Fitting a minibinder to a DUF4034 domain-containing protein

How do you grip a surface where oily and aromatic side chains lie among charged ones? Covering a nonpolar patch is usually favorable, but covering a charge strips away water that a partner group must replace. This site on a DUF4034 domain-containing protein sets that problem for a two-helix minibinder of 63 residues. Every structure and binding effect described here is computed rather than measured.

Target sequence: MNITQAFQETVVQGDHRGMIDLLKKYEQTNRLSINERGWVYWNVSDGYALLREPKPLYANHLAFFEWGKENLAPEQLHWIVTDSTQALSLSLGDDFNHWIDWYQYACDHAPKLDSNRGARFESHRALCGTFWALERYSEMAQVLENMEQLIEEDDQWCNLLFARITYNKQRLAYLYHSRDEREADSLLHDTMHLIDKIDWSSLDQMKKEEVIGSWQWLNASRSSQRDIHIAMNNLACMLTDIEKHGESVRLFTRLQDSGYALNGYAFSKYLCSVWESEGIEAVREELAANATFEMSELVKHSPRLSEVLEQLKHDKNEN

Starting binder: MTNEEFLDTNNDANQGIARMILEKMAKEVEKLEKEGADKKPIKVAEKRFDDKKELYKDFGFDV

Co-folded model of the target and the binder:
Amino acid sequence: MNITQAFQETVVQGDHRGMIDLLKKYEQTNRLSINERGWVYWNVSDGYALLREPKPLYANHLAFFEWGKENLAPEQLHWIVTDSTQALSLSLGDDFNHWIDWYQYACDHAPKLDSNRGARFESHRALCGTFWALERYSEMAQVLENMEQLIEEDDQWCNLLFARITYNKQRLAYLYHSRDEREADSLLHDTMHLIDKIDWSSLDQMKKEEVIGSWQWLNASRSSQRDIHIAMNNLACMLTDIEKHGESVRLFTRLQDSGYALNGYAFSKYLCSVWESEGIEAVREELAANATFEMSELVKHSPRLSEVLEQLKHDKNEN
Amino acid sequence: MTNEEFLDTNNDANQGIARMILEKMAKEVEKLEKEGADKKPIKVAEKRFDDKKELYKDFGFDV
């Protein structure tokens, strides 16, 4: 059985450990071409990811990236970085510097080919969010300038509406932090107006055709409408964080009216803004209406809700 | 910052990238089918897609 047949058998059987052992033995006992070495690196990383082994995953993918810088075209290297970034960010959890270095490389070296535009945008977005979470605002501003350029490069990009809402979300967070409040208020108004003007039937129609044509069996849950709802949800969460509670409640209410299910994270942000804009009795009503959410679990997502929980106890005696 | 807070902050970007990677893998399966490739390469490509999709679901992504 040649190496290709042996590899294919490990994949079909779901034998991820066997796949890694096979490929490592092949690497040790053969002189590999550039393509073979890239193939071994890629599949060893996939094996470790599927085994949920983050330390050997990181070590292998770092070696892959360093070797790829000398041996691969930028387009190929970009996909290595993009794939490793997702797996590493969820598996390691502790070392945000790896995220910054890898997202930054993805942002700097992604080719402008159509196949990579979405991946490059998402890498910028992830880097921007990471700098926001780490309070590295000057670096966040640099990423925002690059995101704007990416959006402006192609007015026919099919994800442009999603990208615009997502960029505006990140820029709003920055502008309110930097106290550019007049510009921030103008952008918030324009963003809410943009959302109010969405032609929802057009979005569903376009996405369905694309999915059915090349993709229908693989991801039935994906649509332009679903993507835009996700962008609105993320905007609403950010609006809570930057204390635009009225606008946040409006977006979350609209999402819930459309049938979009908030997860615990989003619902915790929603309650924070309901409390601030409408008061404690409205919080009681929302909790009663959503019996599957418990305050003890929601506090994990939004520690500010500890204060809300205390106020709920106090206000019982004043009803 | 906790791991849960970090994942929540970046989850939407990571979901977007995950969906794009799955789309690329699905197009490879479709390409193999249109080219009349043998059943085994197609089965391998499908299994790899399914395994990656399951990995992303374990991360909590909407895929």

Each candidate makes one change to the working design, the best binder so far.

Is the candidate with lysine in place of the binder's Phe6 predicted to bind worse?

Result: No, about equally. In the first helix, phenylalanine rests against the target's Phe96 and Thr130, whereas lysine leans on target Ala133. Its long carbon stem may replace enough of the ring's packing. Phe6 stays.

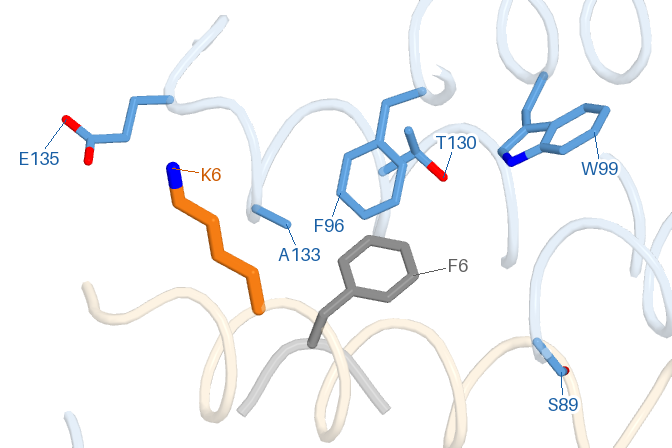
Lysine (orange) in place of the binder's Phe6 (gray), with target residues in blue, including Phe96, Thr130 and Ala133. The close-ups each come from a single predicted structure, whose polar contacts are dashed; only those that persist from model to model count as bonds in the text.

Does histidine in place of Val44 make the modelled binder stickier?

Result: No, less sticky. This second-helix valine touches the target's Gln8 and Val11. Histidine keeps both and adds target Phe7, so lost contacts do not explain the decline. Perhaps a bulkier, more polar ring suits the patch less well. Val44 stays.

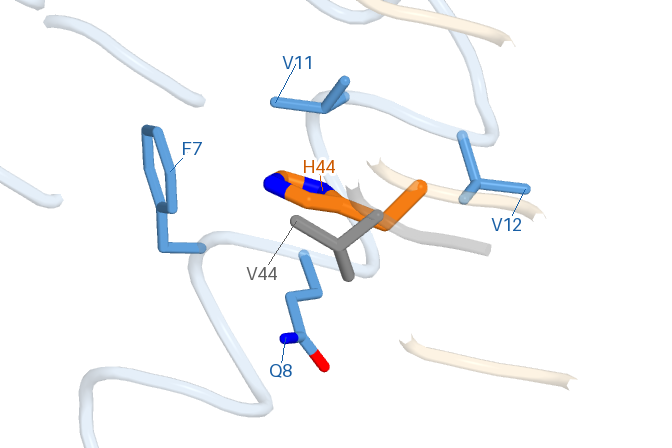
Histidine in place of the binder's Val44, with target Phe7, Gln8 and Val11.

Is leucine in place of the binder's Asp12 tolerated without loss of predicted affinity?

Result: No, predicted affinity is lost. From the first helix, aspartate forms salt bridges, or pairs of opposite charges, with the target's Arg125 and Lys169, and hydrogen bonds to its Asn234. Leucine can do neither and lies against target Tyr265. The binder shifts, and its Ala13 and Asn14 lose contacts too, suggesting that the aspartate holds this stretch in place. Asp12 stays.

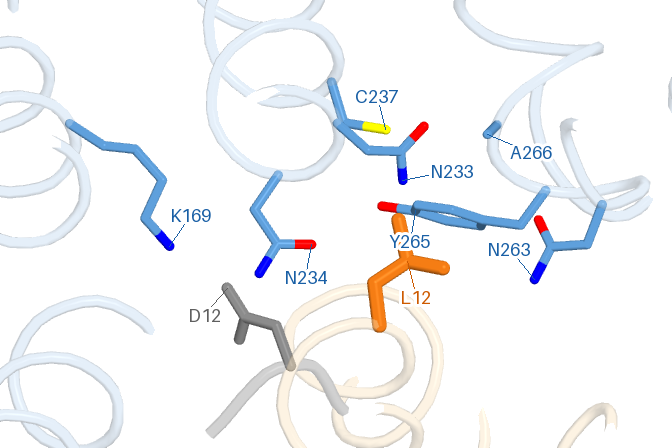
Leucine in place of the binder's Asp12, with target Lys169, Asn234 and Tyr265.

Does tryptophan in place of the binder's Asp8 leave computed binding unchanged?

Result: Yes, essentially unchanged. Both side chains reach from the first helix to the target's Tyr265. Tryptophan trades a hydrogen bond with target His301 for packing against it, apparently an even exchange. Asp8 stays.

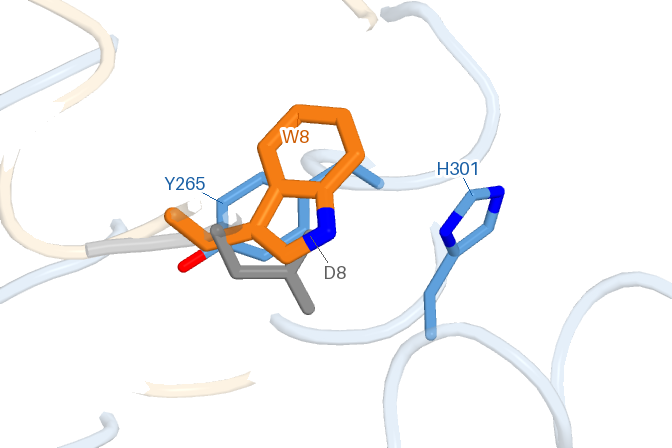
Tryptophan in place of the binder's Asp8, with target Tyr265 and His301.

Consider lysine in place of the binder's Asp62: is the prediction better, worse or equivalent?

Result: Equivalent. In the binder's tail, aspartate pairs with the target's Arg226, while lysine only grazes that residue and target Tyr260. A salt bridge on a loop may be worth little when water competes for both charges. Asp62 stays.

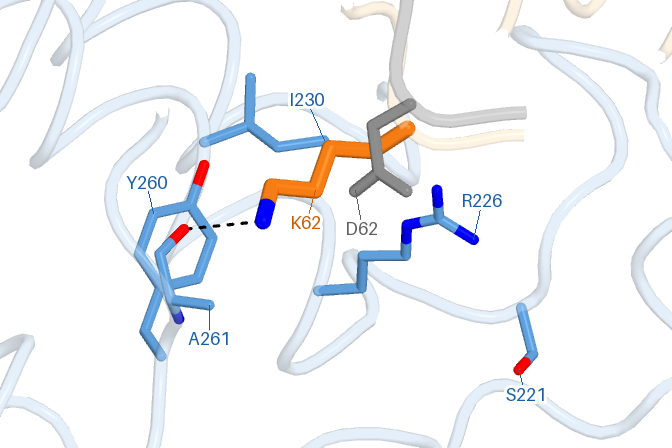
Lysine in place of the binder's Asp62, with target Arg226 and Tyr260.

Is the candidate with valine in place of the binder's Arg19 expected to bind worse?

Result: No, about equally. This first-helix arginine touches the target's Arg222 and pairs with its Asp227, but also sits near its positive Arg226. Valine makes no lasting contact, so removing attraction and repulsion together may balance out. Arg19 stays.

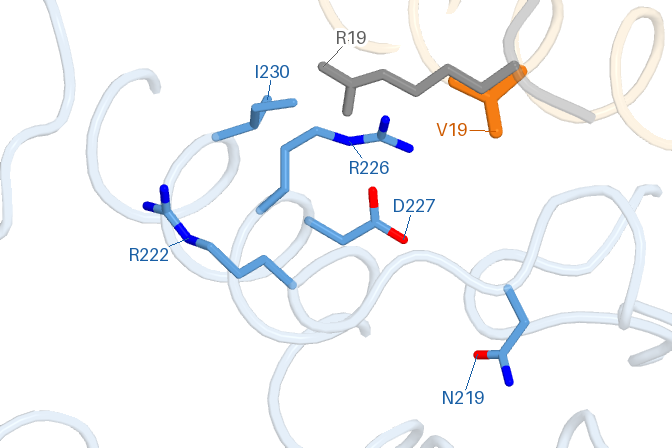
Valine in place of the binder's Arg19, with target Arg222, Arg226 and Asp227.

Does alanine in place of Asp58 make the modelled binder stickier?

Result: No, far less sticky. In the second helix, aspartate lies against the target's Arg52 and forms a salt bridge with it. That pairing may be an anchor, but the alanine candidate cannot be placed reliably on the target, so the explanation is uncertain. Asp58 stays.

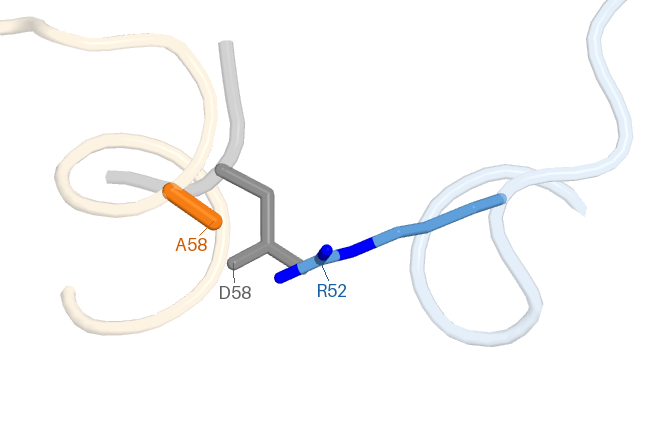
Alanine in place of the binder's Asp58, with target Arg52.

Is histidine in place of the binder's Asn3 tolerated without loss of predicted affinity?

Result: Yes, and predicted affinity even improves. Near the start of the first helix, asparagine hydrogen bonds to the target's Asp94. Histidine instead bonds to the backbone of target Ser89 and rests on neighboring Leu90. The ring probably helps by combining a polar bond with a flat packing surface. His3 joins the working design.

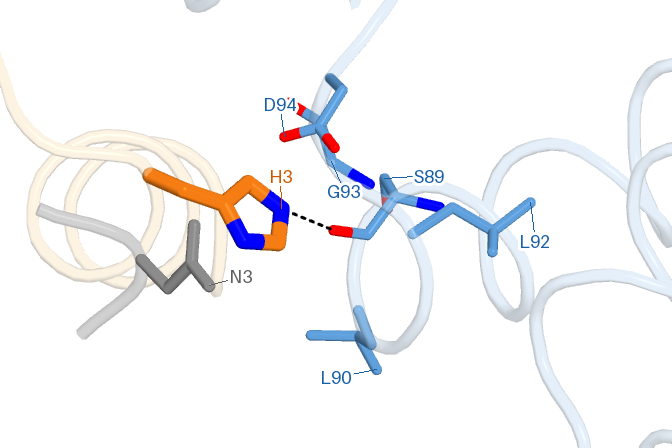
Histidine in place of the binder's Asn3, with target Ser89, Leu90 and Asp94.

Does arginine in place of the binder's Ile21 leave computed binding unchanged?

Result: No, computed binding goes down. This first-helix isoleucine fits against the target's Thr82 and Asp83. Arginine reaches target Trp42 and forms a salt bridge with Asp83, but the binder's Lys52 loses its own bridge to that aspartate. The new charge seems merely to displace an existing partner while being costlier to bury. Ile21 stays.

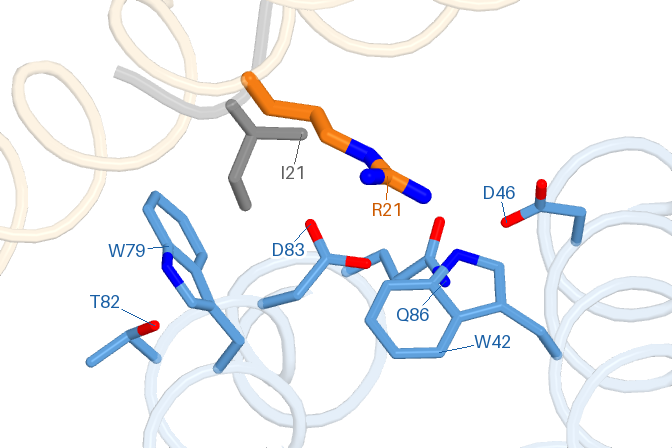
Arginine in place of the binder's Ile21, with target Trp42, Thr82 and Asp83.

Consider lysine in place of the binder's Thr9: is the prediction better, worse or equivalent?

Result: Better. Threonine, in the first helix, touches the target's Ala133. Lysine keeps that contact, runs along target Trp132 and pairs with target Glu135, so both its carbon stem and its charged tip probably contribute. Next door, the binder's Asp8 gains a bridge to target Lys269, though it also nears the negative target Asp241. Lys9 joins the working design.

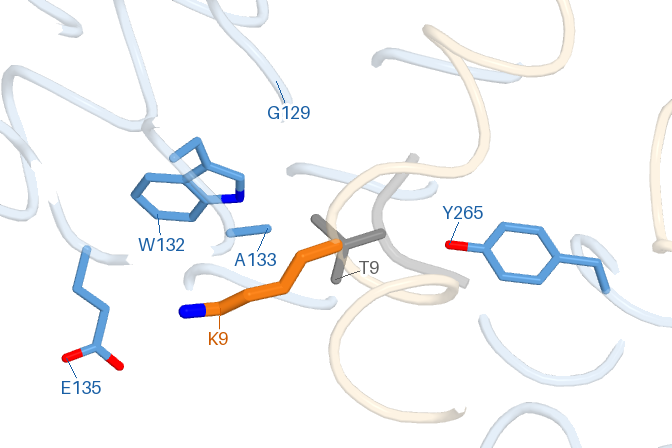
Lysine in place of the binder's Thr9, with target Trp132, Ala133 and Glu135.

Is the candidate with methionine in place of the binder's Ile17 predicted to bind worse?

Result: No, better. Midway along the first helix, isoleucine meets the target's Thr82 and Ala126. Methionine keeps both and extends to target Thr85 and Tyr103. Its longer, flexible chain likely fills the space more fully without adding a charge. Met17 joins the working design.

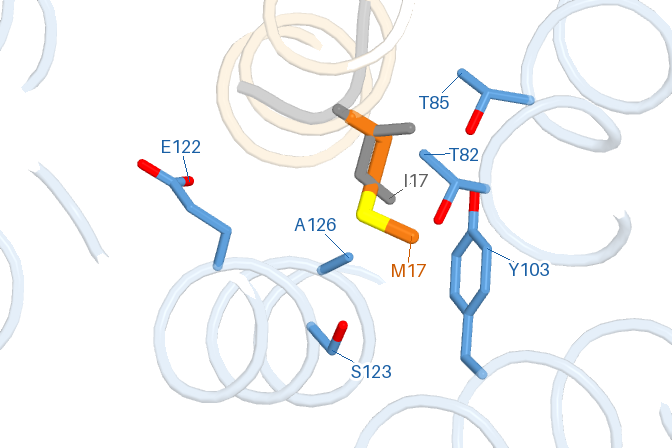
Methionine in place of the binder's Ile17, with target Thr82, Thr85, Tyr103 and Ala126.

Does lysine in place of Asn11 make the modelled binder stickier?

Result: No, about equally sticky. Either residue at this first-helix position leans on the target's Tyr265, and the added charge finds no partner. Nearby contacts reshuffle, and the binder's Asp12 loses its bridge to target Arg125, suggesting that this bridge alone does not explain the aspartate's value. Asn11 stays.

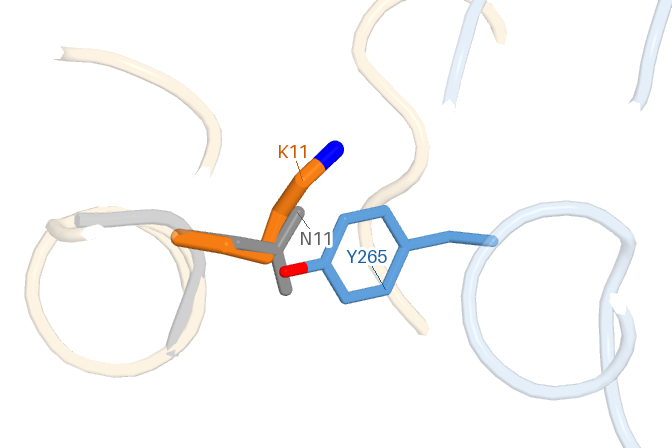
Lysine in place of the binder's Asn11, with target Tyr265.

Is methionine in place of the binder's Arg48 tolerated without loss of predicted affinity?

Result: Yes, with predicted affinity about unchanged. From the second helix, arginine touches the target's Val11 and Met19, hydrogen bonds to its Asn43 and pairs with its Asp46. Methionine simply nestles against target Phe7 and Val11. Easier burial of a nonpolar chain may offset the lost polar bonds. Arg48 stays.

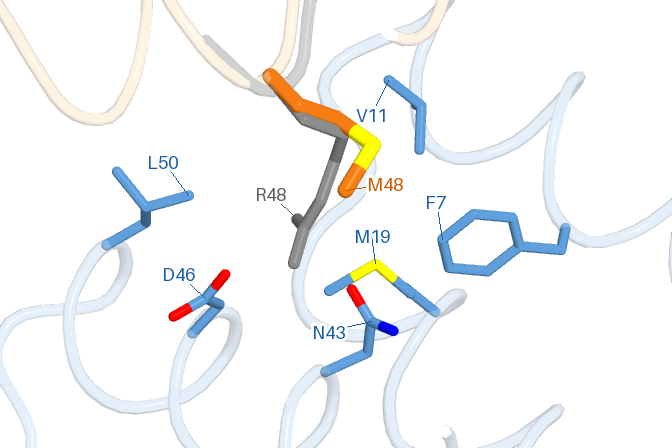
Methionine in place of the binder's Arg48, with target Phe7, Val11, Asn43 and Asp46.

Does valine in place of the binder's Glu23 leave computed binding unchanged?

Result: Yes, about unchanged. This first-helix glutamate pairs with the target's Arg117 and lies against its Trp217 and Arg222, while valine keeps no consistent contact. The contacts do not explain why the loss costs so little. Glu23 stays.

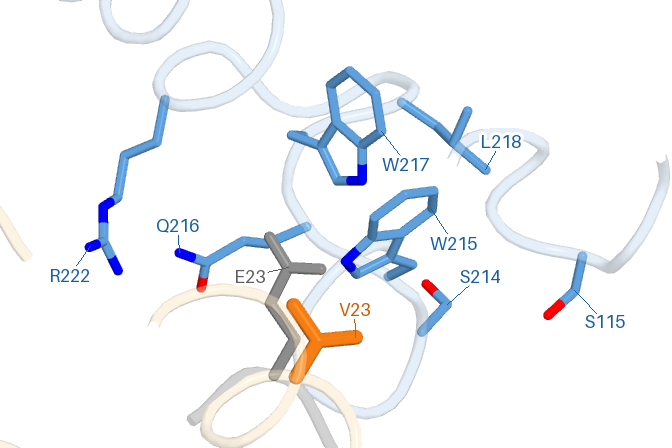
Valine in place of the binder's Glu23, with target Trp217 and Arg222.

The best design overall carries histidine in place of Asn3, lysine in place of Thr9 and methionine in place of Ile17. It is predicted to bind far better than the start, with a confidently modelled interface.

Final binder: MTHEEFLDKNNDANQGMARMILEKMAKEVEKLEKEGADKKPIKVAEKRFDDKKELYKDFGFDV

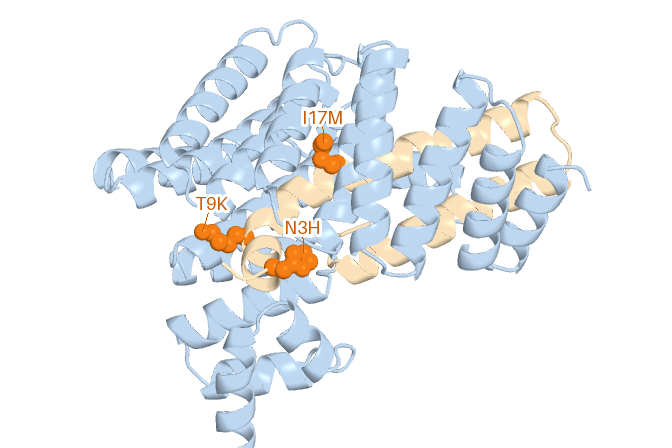
The whole final complex, with the target pale blue, the binder pale orange and the side chains that differ from the start as orange spheres.

What, then, does this target want? Along the binder's first helix, the predictions favor a hydrogen-bonding ring at position 3 beside target Ser89 and Leu90, a long positive side chain at 9 that spans target Trp132 and Glu135, and a flexible nonpolar one at 17 that reaches target Tyr103. They also favor keeping the binder's Asp12 facing target Arg125 and Lys169, and especially its Asp58 facing target Arg52.

Binder positions 6, 8, 11, 19, 23, 48 and 62 each tolerate the one replacement tried, so a visible salt bridge is not always a necessary one. The predictions disfavor nonpolar replacements for the acids at 12 and 58, histidine at 44, and an arginine at 21 that competes for a charge already paired. At 21 and 44, they prefer the compact, nonpolar isoleucine and valine.